Side-chain changes in a nanobody modelled against an acyl carrier protein

The surface covered by the nanobody is a patch of short helices and connecting loops, where exposed hydrophobic side chains lie among acidic ones. It belongs to an acyl carrier protein from Micromonosporaceae, and the sequence shown may be one domain of that protein. All structures and binding effects described here come from computation, not from measurement.

Target sequence: MDEIEQMVRQVCAEALGRDDVGPTDDLVDAGLDSSLTIEVITRLQMQYGVDVLDEFFVEPTVAHLARAIQERSLPSTEG

Starting nanobody (VHH): QVQLQESGGGLVQAGGSLRLSCAASGRISDSFYMGWFRQAPGKEREFVATVNWGRGRTVYADFVKGRFTLSRDNAKNMVYLQMNSLKPEDTAVYYCGAADFLRLKGGYKLYDYWGQGTQVTVSS

The two are predicted to dock like this:
Amino acid sequence: MDEIEQMVRQVCAEALGRDDVGPTDDLVDAGLDSSLTIEVITRLQMQYGVDVLDEFFVEPTVAHLARAIQERSLPSTEG
Amino acid sequence: QVQLQESGGGLVQAGGSLRLSCAASGRISDSFYMGWFRQAPGKEREFVATVNWGRGRTVYADFVKGRFTLSRDNAKNMVYLQMNSLKPEDTAVYYCGAADFLRLKGGYKLYDYWGQGTQVTVSS
């Protein structure tokens, strides 16, 4: 598990009050409501400078959010 | 309560184009995400594209690779999926789906508004 994925997992686990969140678990099914989702996305934006709310609506998982952060932290080639 | 209705599916040869439409009835606020999913026989429903109703930023699945374009018409409560360069593997039932960011409920699924689907068949 890479550093970004570990941080995303930690942020989600803290918001949910759980230590059993896997990287492919559906975070809404696991307990995120609107308020907790705002908390998670905001903390990730503070840490990495990337707002991944739209990517949450693609796939609400630790792994997908981490990948989105990794990809959006790179310079755009479509410029 | 939001109701969704797809249209625009059909039979097309490989390399062809189709434009899918999704009409939403009811109140659509800036917190909504609306998008397209698809399901081929024997496969799970998969994400195609979504847009936030307020901000208008679109996000696409990797397999789209610039072939599909999602757009919206806020005045008409419509989203569209322009599908170009169609391949046989794009054959599926395409569903319009919606979620309200302000109404997420823990223990439920993210997208909870769905249309009935429209068939897209791409022949080789």

Residues are numbered sequentially along each chain, not by an antibody scheme. In the starting model, the binder's CDR3 runs past target Val28, Asp29 and Ser34 and reaches target Phe57, while CDR1 and CDR2 approach target Asp54. Each trial modifies the best design so far and is judged against it.

1. The CDR3 changes F101L/L102S/Y108S are predicted to be beneficial. Binder Leu101 keeps the phenylalanine's packing against target Thr37, Leu53 and Phe57, though not Ile38, and binder Leu104 loses touch with Phe57. Binder positions 102 and 108 hydrogen-bond through the backbone, to target Ser34 and Asp29 respectively, and serine preserves both links. Removing hydrophobic bulk that does little at the interface may help, but no single change can be credited. All three are carried forward.

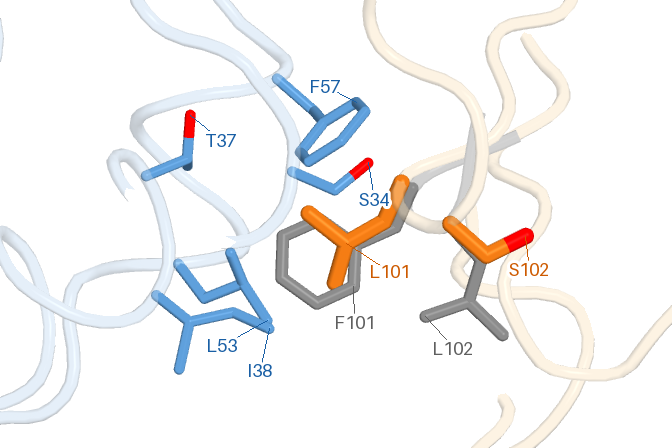
F101L and L102S near target Ser34, Thr37, Ile38, Leu53 and Phe57, with old side chains in gray, new ones in orange and target residues in blue. The close-ups each come from a single predicted structure, whose polar contacts are dashed; only those that persist from model to model count as bonds in the text.

2. With Y33S/N52D/L110Q, the predicted effect is strongly negative. No reliable bound arrangement emerges, so only the former contacts can be read. Binder Tyr33 in CDR1 hydrogen-bonds to target Asp54 and lies against Phe57, and binder Leu110 in CDR3 nestles among target Val28, Phe56, Phe57 and Pro60. Serine is probably too short for the first role and glutamine too polar for the second, while aspartate at CDR2 position 52 brings negative charge toward target Asp54. The changes are dropped.

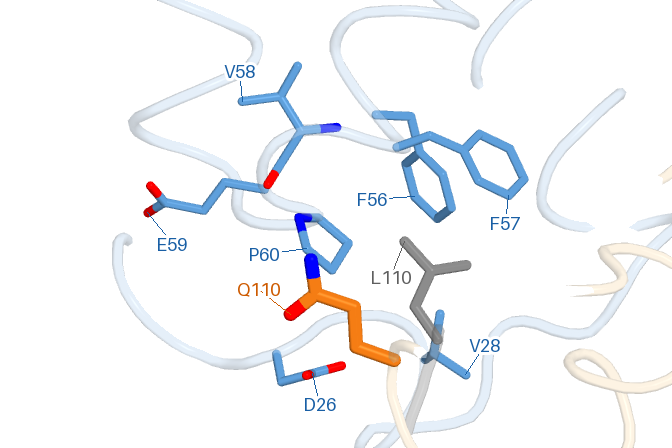
L110Q, overlaid on the earlier design's pose, with target Val28, Phe56, Phe57 and Pro60.

3. For S29T/D112A, predicted binding is improved. Neither binder position, 29 in CDR1 or 112 in CDR3, touches the target consistently before or after, so the contacts offer no explanation. Removing an acid from a binder that faces an acidic protein could contribute, as could a change in loop shape. Both changes are kept.

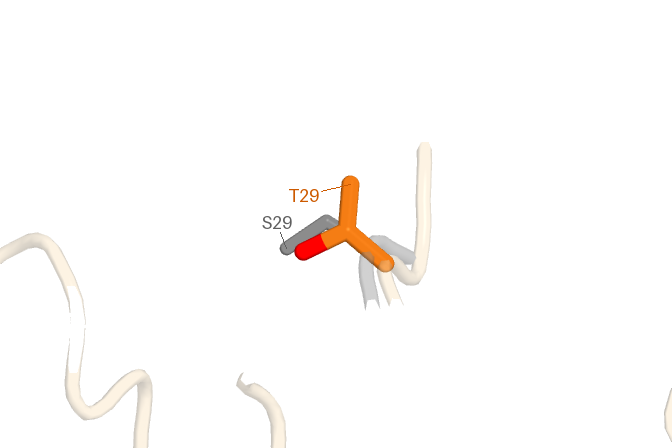
S29T, with no target residue close enough to be drawn.

4. L104W/G106L/Y111F, all in CDR3, is computed to be highly unfavorable. The model can no longer place the binder with confidence. Binder Leu104 ordinarily rests on target Asp33 and Thr37, and Gly106 skims target Val28 and Gly31 to Asp33, so larger residues may crowd the loop. Phenylalanine at 111 also lacks the hydroxyl with which tyrosine can bond to the backbone of target Phe57. None is retained.

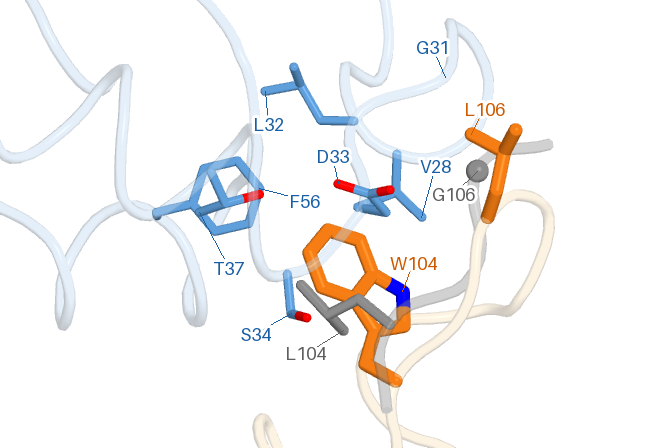
L104W and G106L beside target Val28, Gly31, Leu32, Asp33, Ser34 and Thr37.

5. Under Y33R/G107S, the modelled interface deteriorates sharply. Binder Arg33 forms a salt bridge with target Asp54 and packs against Leu53 and Phe57, a plausible substitute for tyrosine. In CDR3, however, Ser107 loses the glycine's backbone hydrogen bond to target Val28, Arg103 loses its bond to target Ser34, and Leu104 leaves target Thr37. The loop may need a backbone conformation that glycine adopts most easily, though the arginine could share the blame. The pair is discarded.

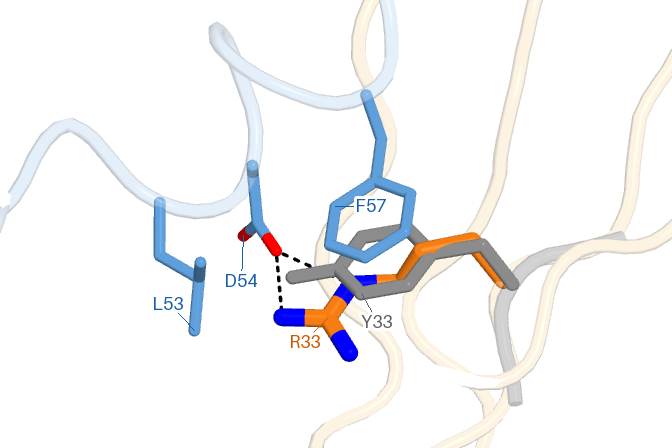
Y33R with target Leu53, Asp54 and Phe57.

6. V59I/G106Y/L110F greatly reduces predicted binding. The variant has no dependable docked structure. Each change enlarges a binder residue already near the target: Val59 in CDR2 against target Val58, Gly106 beside target Gly31, and Leu110 in the hydrophobic site around target Phe56. Crowding is a reasonable inference, although its location is unresolved. The best design so far stands.

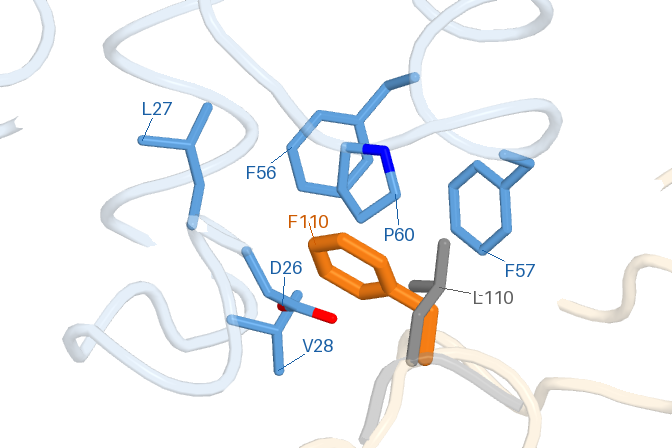
L110F, placed on the earlier design's pose, among target Leu27, Val28, Phe56, Phe57 and Pro60.

7. The predicted effect of Y33I/K105A is negative. Binder Ile33 still packs on target Phe57 but gives up both the hydrogen bond and the packing that tyrosine makes with target Asp54. Binder Arg55 newly touches target Leu53, and Arg57 moves away from the like-charged target Arg72, evidently without compensating. Since CDR3 position 105 only grazes the target as either residue, the missing tyrosine is the likelier cause. Neither change is kept.

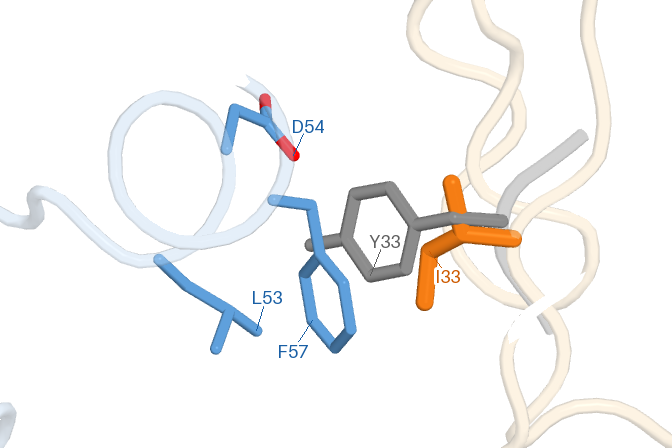
Y33I next to target Leu53, Asp54 and Phe57.

8. With M34I/R55S, the modelled interface improves. Binder Ser55 in CDR2 gives up the arginine's salt bridge to target Asp54, but binder Asn52 now hydrogen-bonds to that aspartate. Binder Leu101 also reaches target Ile38, and binder Arg57 no longer sits close to target Arg72. CDR1 position 34 makes no lasting contact either way. The loops may settle better without the long arginine, or the isoleucine may act indirectly. Both changes join the best design so far.

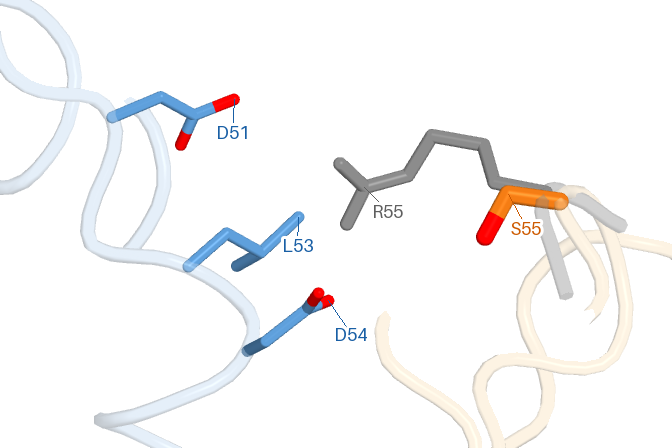
R55S near target Asp51, Leu53 and Asp54.

9. A99L/Y111F is predicted to be severely deleterious. Its bound position is too uncertain to interpret. Binder Ala99 and Tyr111, both in CDR3, normally pack on target Phe57, with the tyrosine also bonding to its backbone. Leucine may overfill a space suited to a methyl group, and phenylalanine removes the hydroxyl. Y111F also features in trial 4, but is never tested alone. The pair is set aside.

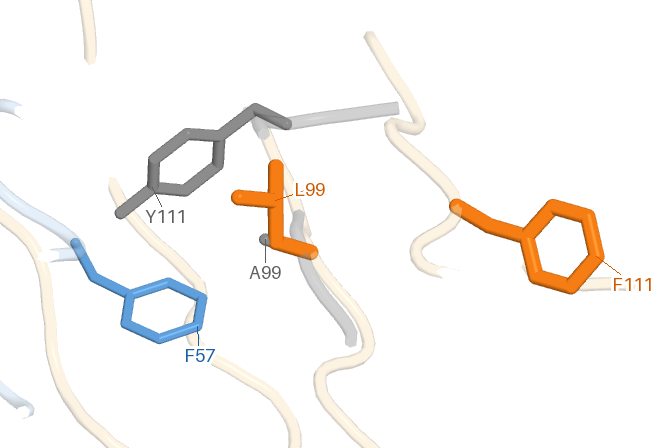
Y111F and A99L, superposed on the earlier design's pose, around target Phe57.

10. For L101F/L104T, predicted binding is much reduced. Binder Phe101 covers the same target residues as leucine but loses the backbone hydrogen bond to target Ser34, as does binder Arg103. The smaller, more polar Thr104 touches target Val28 and Asp33 and bonds to the Ser34 backbone, yet no longer packs on Ser34 or Thr37. The bond from binder Asn52 to target Asp54 also disappears. Together these losses suggest a poorly seated CDR3, and the changes are not adopted.

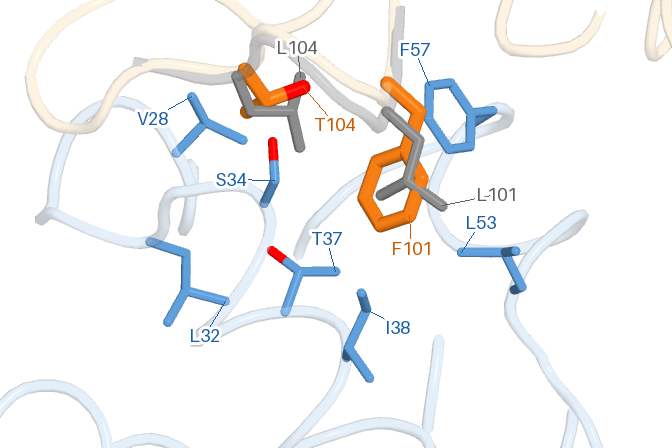
L101F and L104T with target Val28, Ser34, Thr37, Ile38, Leu53 and Phe57.

11. N52R/L101F is computed to be unfavorable. Binder Arg52 only brushes target Leu53 and Asp54, so the asparagine's hydrogen bond is lost with no salt bridge in return. Binder Arg57 again approaches target Arg72, and binder Leu104 trades target Thr37 for Phe57. Here Phe101 reproduces the leucine's contacts, including the bond to target Ser34, which points tentatively to position 52 as the cause. The best design so far is unchanged.

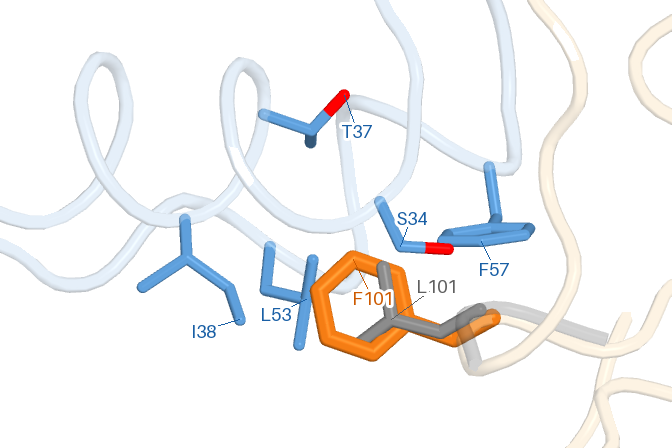
L101F against target Ser34, Thr37, Ile38, Leu53 and Phe57.

12. The pair Y33F/L104Y has a large negative predicted effect. No convincing complex is obtained. Binder Phe33 keeps the ring but lacks the hydroxyl for bonding to target Asp54. Binder Tyr104, like the tryptophan of trial 4, may be too bulky for the leucine's place against target Asp33, Ser34 and Thr37. Either could be responsible, and both are dropped.

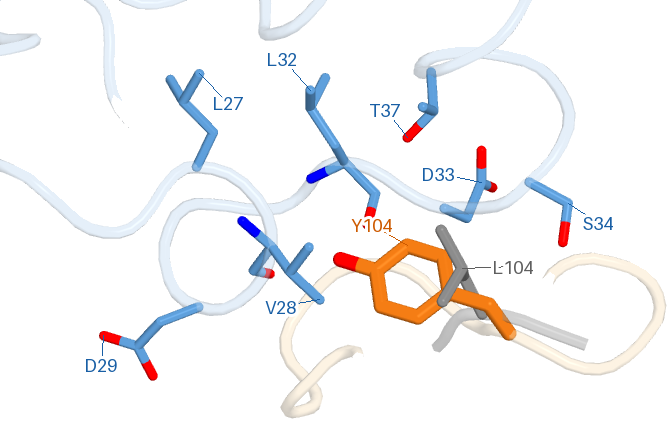
L104Y, laid onto the earlier design's pose, near target Val28, Leu32, Asp33, Ser34 and Thr37.

13. L104M/G106L is predicted to be deleterious. Binder Met104 keeps the leucine's contacts and extends to target Val28 and Phe56, while Leu106 packs on target Gly31. Further along the loop, however, binder Gly107 and Ser108 lose their backbone hydrogen bonds to target Val28 and Asp29. The added bulk seems to lift this stretch from the surface, at a cost that the extra packing does not repay. Neither change is carried forward.

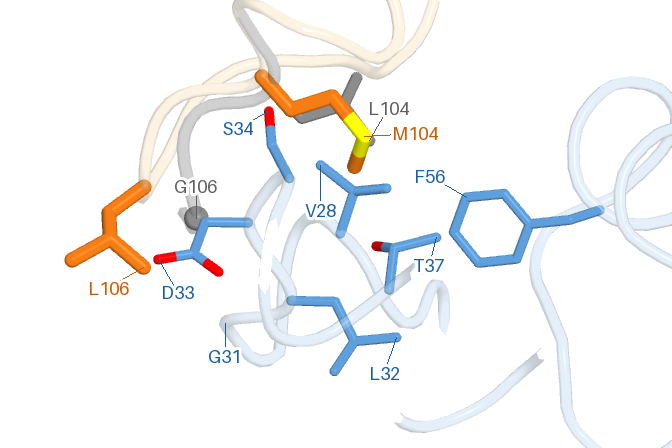
L104M and L106's parent change G106L with target Val28, Gly31, Asp33, Ser34, Thr37 and Phe56.

14. With T58V/L104I/K105S, predicted binding is essentially unchanged. Binder Ile104 preserves the leucine's packing and its bonding to target Ser34, and adds target Val28, so an aliphatic residue of equal size appears to be tolerated. Binder positions 58, in CDR2, and 105 still contribute little or no contact. Binder Arg57 gains a salt bridge to target Glu55 but nears target Arg72, and binder Leu101 loses target Thr37. Gains and losses may cancel, and the best design so far stays in place.

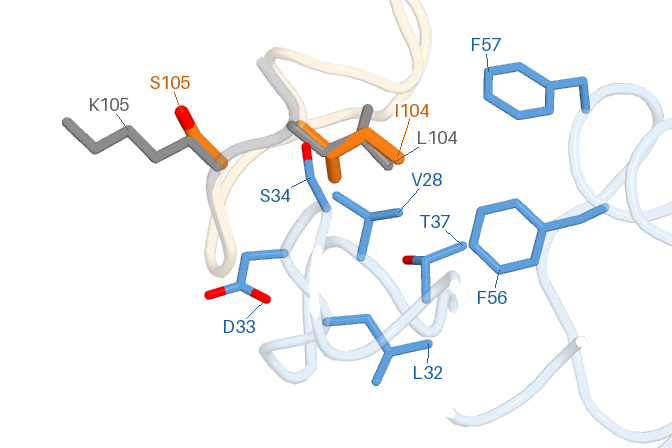
L104I and K105S near target Val28, Leu32, Asp33, Ser34 and Thr37.

15. G106L/L110I makes the modelled interface deteriorate markedly. The binder's placement becomes unreliable. Leucine at binder position 106 already accompanies the lost backbone bonds of trial 13. Isoleucine at 110 remains hydrophobic, but branches closer to the backbone and may fit poorly among target Val28, Phe56, Phe57 and Pro60. The two effects cannot be separated, and the pair is discarded.

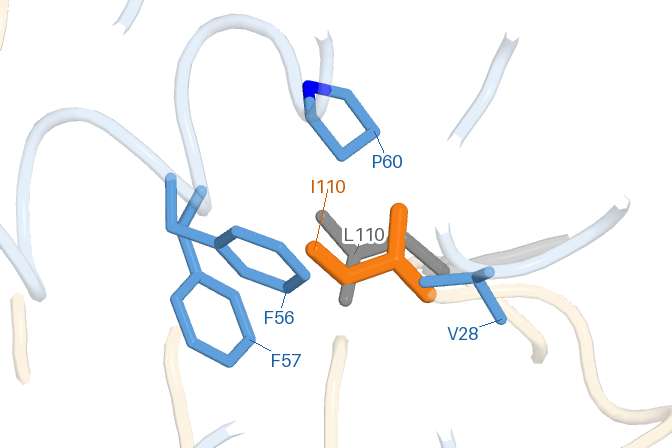
L110I, overlaid on the earlier design's pose, with target Val28, Phe56, Phe57 and Pro60.

16. Y33K/L101M is computed to be very unfavorable. The model finds no trustworthy way of docking this variant. Binder Lys33 could pair with target Asp54 but has no ring to lay against Phe57, and flexible Met101 may fill the site formed by target Thr37, Ile38, Leu53 and Phe57 less firmly than leucine. These changes are not retained.

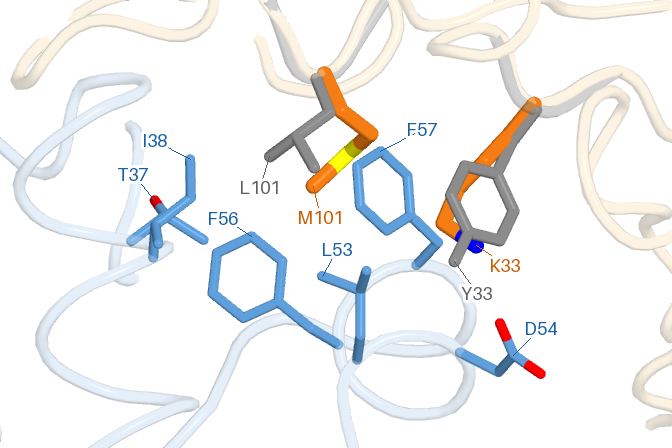
L101M and Y33K, placed on the earlier design's pose, with target Thr37, Ile38, Leu53, Asp54 and Phe57.

The best design overall is that of trial 8, which carries S29T/M34I/R55S/F101L/L102S/Y108S/D112A. Its interface is modelled with confidence, and its predicted binding is greatly improved over the start.

Final nanobody: QVQLQESGGGLVQAGGSLRLSCAASGRITDSFYIGWFRQAPGKEREFVATVNWGSGRTVYADFVKGRFTLSRDNAKNMVYLQMNSLKPEDTAVYYCGAADLSRLKGGSKLYAYWGQGTQVTVSS

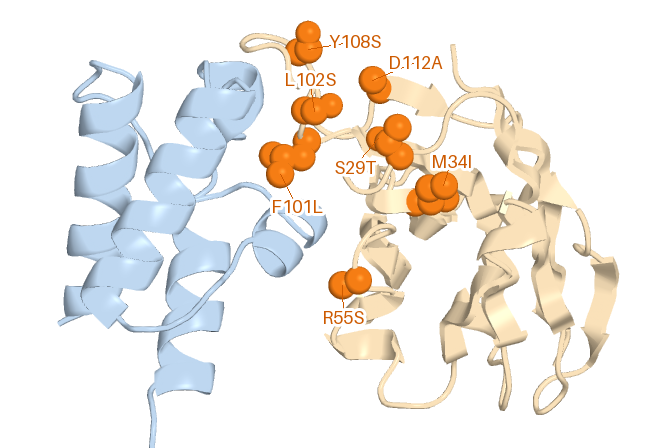
The whole final complex, with the target in pale blue, the binder in pale orange and side chains that differ from the start as orange spheres.

The predictions favor a binder that encloses target Phe57 with closely fitted side chains: Tyr33, a small Ala99, Leu101, Leu110 and Tyr111. The two tyrosines combine ring packing with hydrogen bonds, to target Asp54 and the Phe57 backbone respectively. Binder Phe47 and Val59 cover target Val58, while binder Asn52 and Arg57 complete the polar contacts at Asp54 without needing an arginine at 55.

They also favor a CDR3 backbone that lies close to the target, with residues 101 to 104 bonding to target Ser34 and residues 107 and 108 to target Val28 and Asp29. Serine suffices at binder positions 102 and 108, leucine or isoleucine suits 104, and glycine is the safest choice at 106 and 107. The changes to avoid are aromatic bulk at 104, enlargement of those glycines or Ala99, and replacement of Tyr33, Asn52, Leu110 or Tyr111, although each is tested only alongside other changes. In these models, extra packing or a new salt bridge does not make up for disturbed backbone hydrogen bonds.